# Redesigning a minibinder against YvgO

The target is the stress response protein YvgO, from the Terrabacteria group.

Target sequence: MSIPTPLNQSLNQEKPQFKTSAIDLSIGLDLLGIGNSIRDAIVQSNNRSGFVKNCMETAFYSAGQRYNVMVFNLSQGYHNGLRGVKFYGSANYHGVIYGIWVFESGQFTNQGDGGWINWAFKGWFDRNGQTVTFLKP

Starting binder: MIIIEGKINAESEEELKKAKEILDKYKDKIEIKVEIEGRTIRFLIFSYSKDDKEYFDNIRKVLKELNKVAKNMEVEVHIDLD

All structures and binding outcomes here are computational predictions, and none has been measured.

## 1. Position 78

The first variant replaces H with D at position 78, in the binder's fourth strand, where histidine hydrogen-bonds to target S90. Introduced into this binder, the replacement is predicted to impair binding.

Aspartate keeps that bond, so the bond alone does not seem to account for histidine's advantage. Binder I2 gains target N36, while binder L81 loses target R39. Aspartate's poor fit to β-strands may contribute. The starting design remains the baseline.

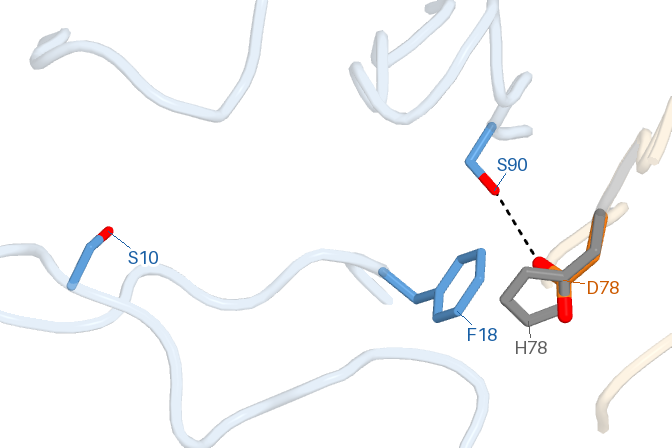
H to D at position 78 beside target S10, F18 and S90, with the old side chain gray, the new one orange and target residues blue. These views use one predicted model apiece and draw its polar contacts as dashes; the text goes by what most predictions agree on, which may be fewer bonds.

## 2. Positions 4 and 75

Next come I to M at position 4 and V to Y at position 75. In the first strand, I4 only grazes target L32; in the fourth, V75 rests on target I23. The predicted effect on binding is negative.

Both new side chains settle on target L31, the binder shifts, and its L81 loses target R39. The extra bulk may displace the binder, though either replacement could be responsible.

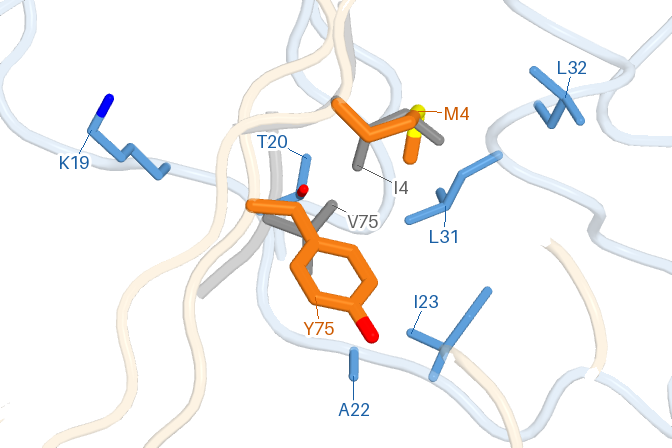
V to Y at position 75 and I to M at position 4, with target K19, T20, A22, I23, L31 and L32.

## 3. Positions 43 and 46

This variant combines F to P at position 43 with F to L at position 46, third-strand sites without lasting target contact. Where these replacements are made, predicted affinity slips.

Neither new residue engages the target. Binder I2 and I79 gain contacts, but E76 loses its hydrogen bond to target S90 and L81 leaves target R39. Proline lacks a backbone NH and may disturb the binder's sheet, though its effect is not isolated.

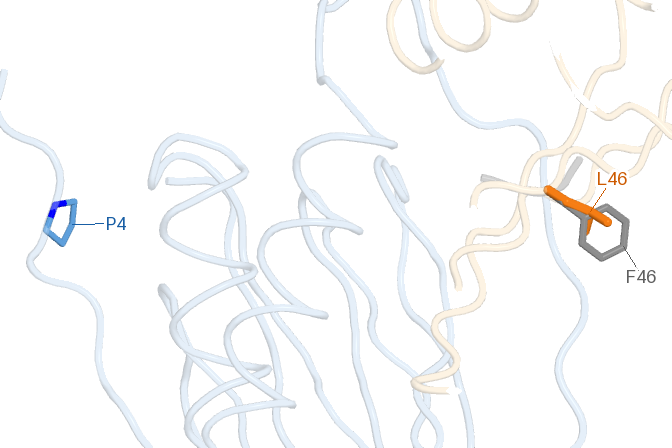
F to L at position 46, with target P4.

## 4. Positions 76 and 80

Here the fourth strand takes E to D at position 76 and D to P at position 80. E76 lies against target F18 and Y88 and hydrogen-bonds to S90, while D80 has no stable partner. Together the replacements are predicted to impair binding.

The shorter D76 retains only target Y88, and P80 brushes target N92. Gains elsewhere, including a backbone bond from binder I79 to N92, do not compensate. Both newcomers are poor strand formers, which could matter in a strand that pairs with the target.

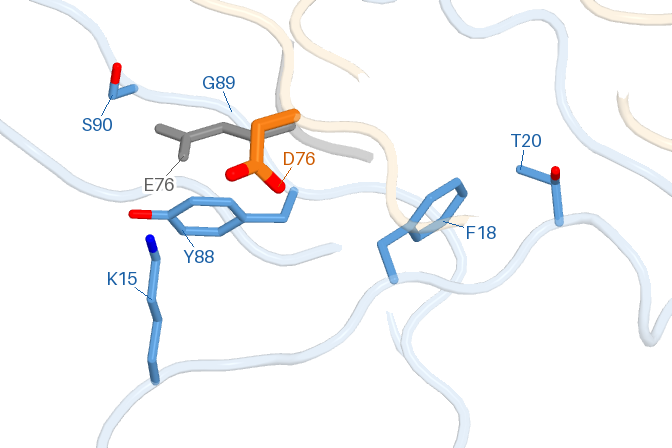
E to D at position 76, with target K15, F18, T20, Y88, G89 and S90.

## 5. Positions 76 and 80

The same sites now take E to A at position 76 and D to T at position 80. Again, the glutamate starts against target F18, Y88 and S90, and the aspartate has no steady contact. The predicted effect on binding is positive, and this variant becomes the baseline.

A76 keeps target Y88, and T80 lightly touches target N92. As the binder repositions, its K50 forms a salt bridge with target D40, I2 reaches target N36, and I79 trades target A91 for G35. The glutamate's hydrogen bond is evidently dispensable. Removing negative charge or adding strand-friendly threonine may help, but the replacements cannot be credited separately.

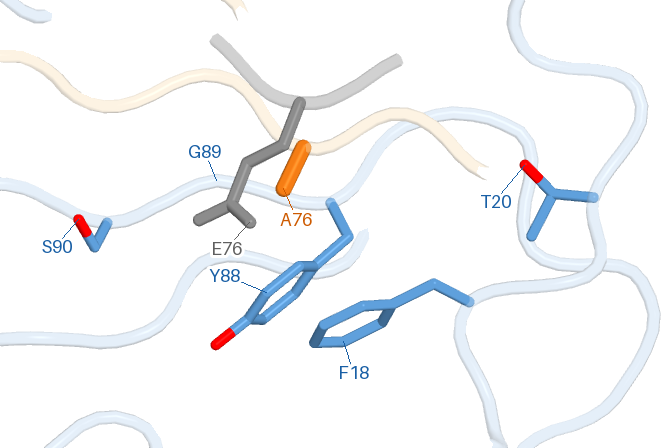
E to A at position 76, with target F18, T20, Y88, G89 and S90.

## 6. Position 56

In the binder's second helix, the replacement is F to T at position 56, where the ring lies on target L32. With it, predicted affinity climbs, giving a new baseline.

Threonine still contacts L32. The binder adjusts, bringing its R60 against target D30 and its I79 back to target A91. A smaller side chain plausibly lets the helix seat better while keeping the leucine covered.

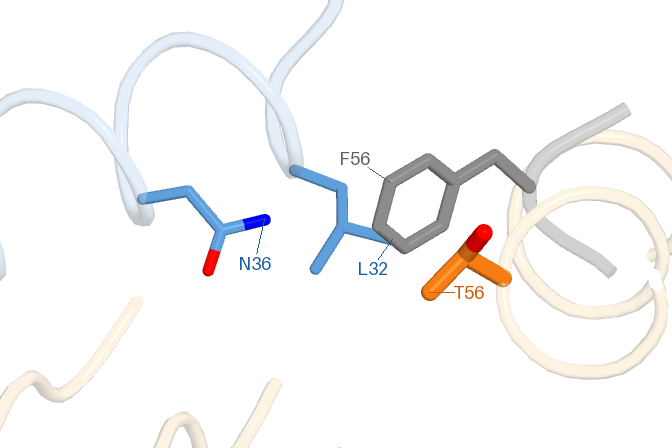
F to T at position 56, with target L32 and N36.

## 7. Position 16

This variant makes L to F at position 16, a first-helix site with no persistent target contact. It has essentially no predicted effect on binding.

Phenylalanine also stays clear of the target, and the fold apparently accommodates it. The baseline stands.

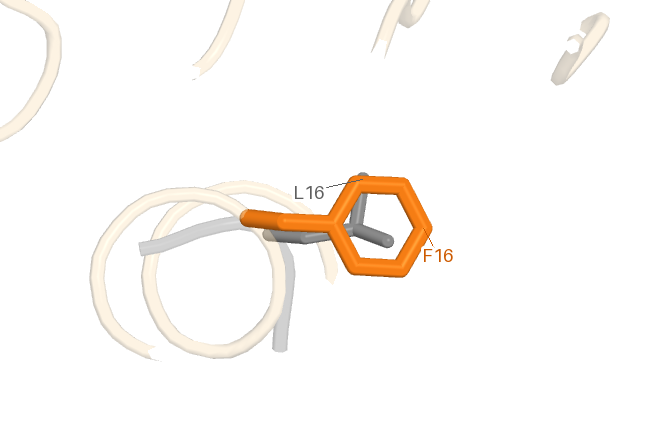
L to F at position 16, with no target residue near enough to draw.

## 8. Positions 35 and 75

The replacements are E to Q at position 35 and V to I at position 75. E35, in the second strand, has no steady contact; V75 touches target I23 and makes a backbone bond to target S21. The predicted effect on binding is neutral, and neither is kept.

Q35 remains unengaged. I75 holds I23 without the S21 bond, while binder E74 gains target T20. Isoleucine probably preserves the branched, hydrophobic character that suits this site.

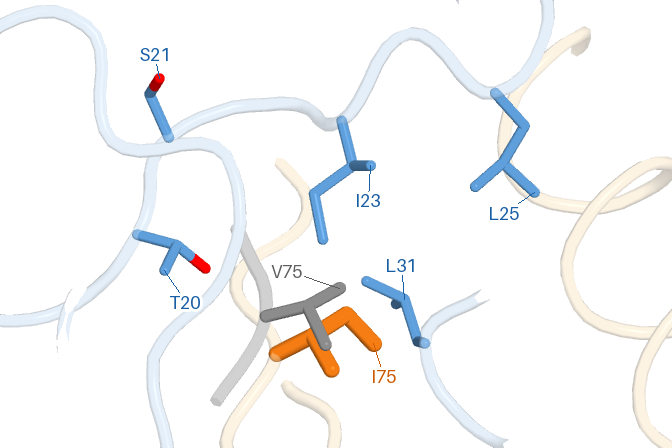
V to I at position 75, with target T20, S21, I23, L25 and L31.

## 9. Position 77

Now consider V to K at position 77. This fourth-strand valine sits on target F87, and its backbone pairs with target Y88 and S90. Where the replacement is made, predicted affinity falls sharply.

No reliable bound arrangement emerges, so the lysine's contacts cannot be described. The likely problem is forcing a long, charged side chain into a hydrophobic site just where the strands join.

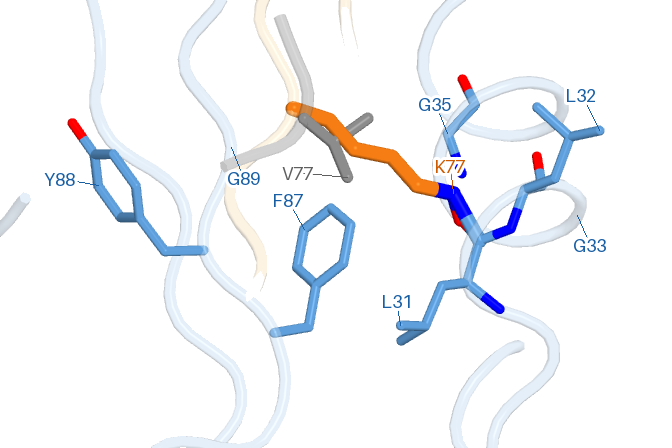
V to K at position 77, with target L31, L32, G33, G35, F87, Y88 and G89.

## 10. Positions 42 and 74

This variant pairs R to L at position 42 with E to Q at position 74. R42, in the third strand, has no consistent partner, while E74 lies against target S21 and A22. The pair leaves predicted binding about the same and is not adopted.

Neither new residue holds a target contact, and binder A76 loses target T20 as the complex shifts. These peripheral contacts seem to contribute little.

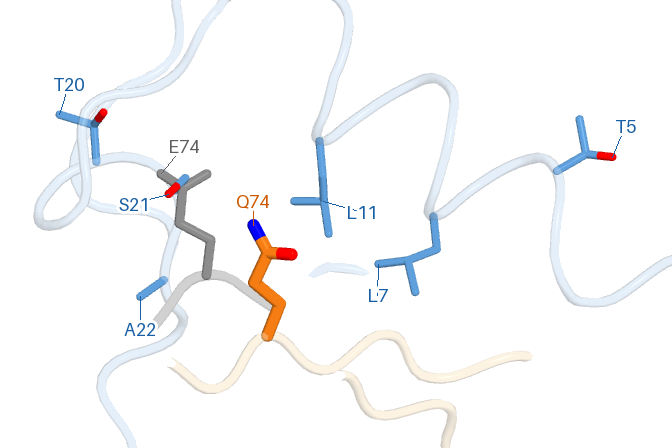
E to Q at position 74, with target T5, L7, L11, T20, S21 and A22.

## 11. Positions 2 and 44

The replacements here are I to S at position 2 and L to F at position 44. First-strand I2 covers target L32, G35 and N36; third-strand L44 has no steady contact. The predicted effect on binding is negative.

S2 only skims N36, and F44 stays off the target. Binder I79 loses its backbone bond to target N92, and L81 loses target R39. Losing hydrophobic cover on the target helix is a plausible cause, although F44 could also disturb the fold.

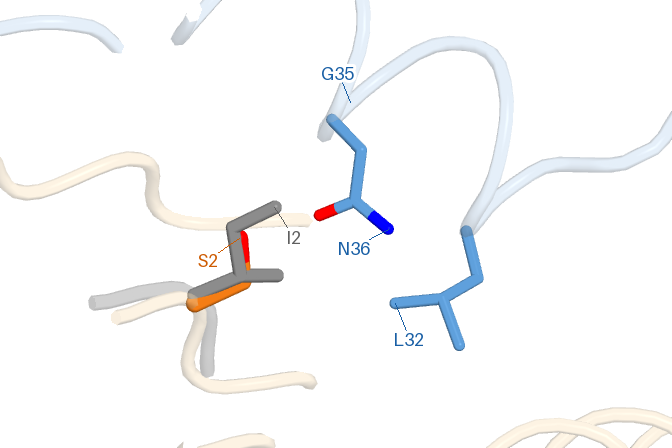
I to S at position 2, with target L32, G35 and N36.

## 12. Position 35

E to K at position 35 reverses a charge that has no regular target partner. Predicted affinity is preserved, and the baseline stays.

The binder shifts, but lysine finds no partner either. As with glutamine, charge here appears unimportant.

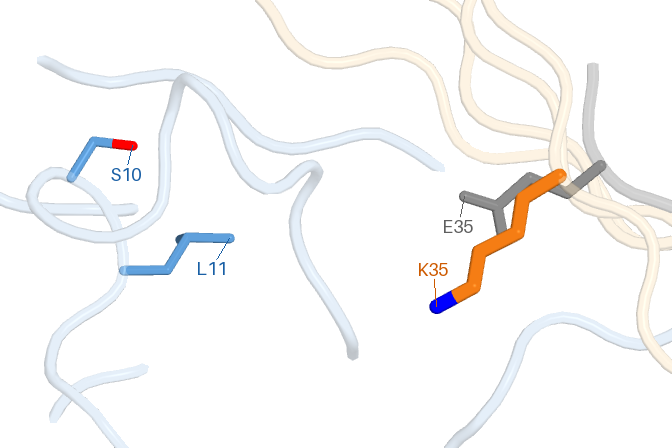
E to K at position 35, with target S10 and L11.

## 13. Positions 5 and 42

This variant has E to Q at position 5 and R to H at position 42. First-strand E5 touches target T20, while R42 has no steady contact. The pair has no appreciable predicted effect on binding and is not retained.

The binder moves, and neither newcomer engages the target consistently. The T20 contact again looks expendable.

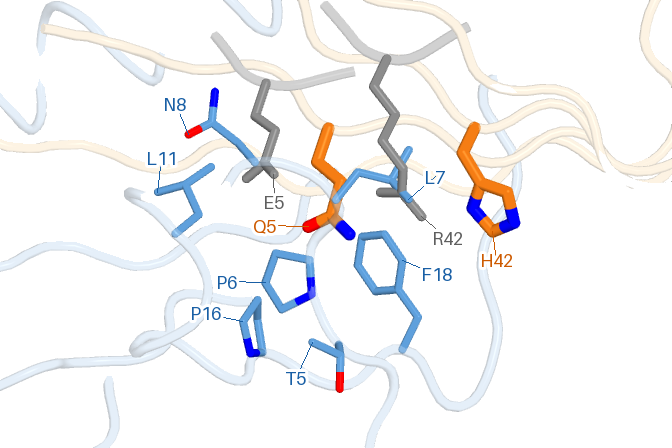
E to Q at position 5 and R to H at position 42, with target T5, P6, L7, N8, L11, P16 and F18.

## 14. Positions 76 and 80

Next are A to E at position 76 and T to S at position 80. A76 contacts target T20 and Y88, and T80 grazes target R39 and N92. The predicted effect on binding is neutral, leaving the baseline unchanged.

E76 keeps Y88, S80 additionally brushes target I42, and binder V75 reaches target L31 as the complex shifts. Since glutamate returns without evident cost, the gain in variant 5 may owe more to replacing D80, though the background now differs.

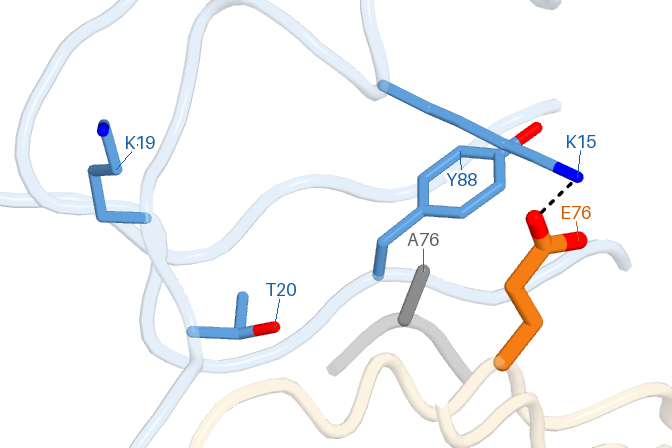
A to E at position 76, with target K15, K19, T20 and Y88.

## 15. Position 2

I to T at position 2 alters the side chain covering target L32, G35 and N36. Where it is made, predicted affinity slips.

Threonine keeps L32 and hydrogen-bonds to N36 but gives up G35. The binder shifts, with V75 gaining target L31 and L81 losing target R39. Together with the serine variant, this suggests that hydrophobic bulk is worth more here than a hydrogen bond.

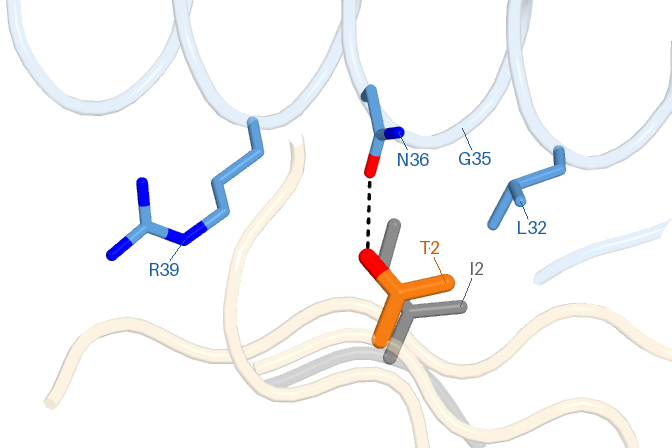
I to T at position 2, with target L32, G35, N36 and R39.

## 16. Positions 56 and 81

This variant combines T to Q at position 56 with L to A at position 81. T56 rests on target L32, and L81, just beyond the fourth strand, contacts target R39, I42 and V43. The pair is predicted to improve binding and becomes the baseline.

Q56 keeps L32 and adds a hydrogen bond to target N36. A81 gives up the leucine's packing but hydrogen-bonds to R39 through its backbone. The binder shifts, with E74 losing target A22 and I79 losing target A91. The new polar contacts may outweigh those losses, but neither replacement is isolated.

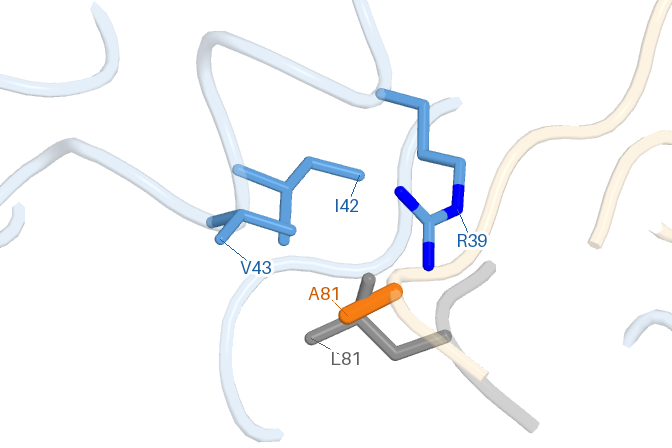
L to A at position 81, with target R39, I42 and V43.

## What the predictions favor

Variant 16 is the best overall, with a confidently modelled interface and far better predicted binding than the start. It carries F to Q at position 56, E to A at position 76, D to T at position 80 and L to A at position 81.

Final binder: MIIIEGKINAESEEELKKAKEILDKYKDKIEIKVEIEGRTIRFLIFSYSKDDKEYQDNIRKVLKELNKVAKNMEVAVHITAD

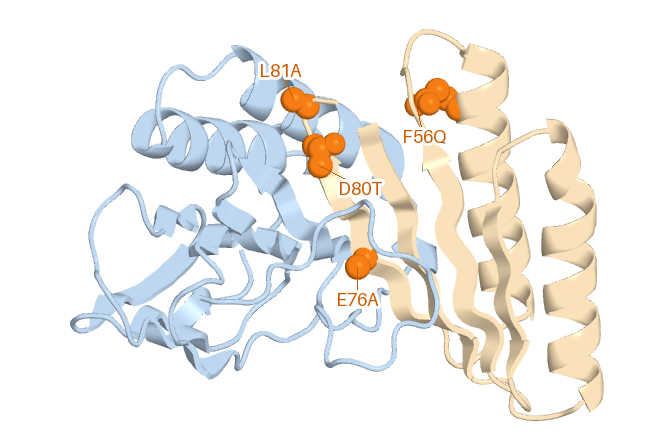
The final complex, with the target pale blue, the binder pale orange and side chains that differ from the start as orange spheres.

The predictions favor a binder strand that extends the target's sheet, with V77 and I79 pairing through their backbones with target Y88, S90 and N92. Keep these side chains hydrophobic: V77 meets target F87, and I79 lies along target G35, I38, R39 and I42. Histidine is preferred to aspartate at binder position 78, and valine or isoleucine suits 75. Position 76 accepts alanine or glutamate alongside a small hydroxyl side chain at 80.

Around target L32, the models favor isoleucine at binder position 2 and threonine or glutamine over phenylalanine at 56, with I59 completing the cover. Salt bridges from binder K50 to target D40 and binder R60 to target D30 flank this patch, though neither was tested directly. Position 81 can be small: several weaker variants lose its contact with target R39, which alanine maintains through its backbone.

Above all, avoid lysine at binder position 77, and avoid small polar residues at 2. Strand prolines and extra bulk at 4 and 75 are also suspect, though tried only in paired replacements. The replacements tried at 5, 16, 35, 42 and 74 offer little predicted gain.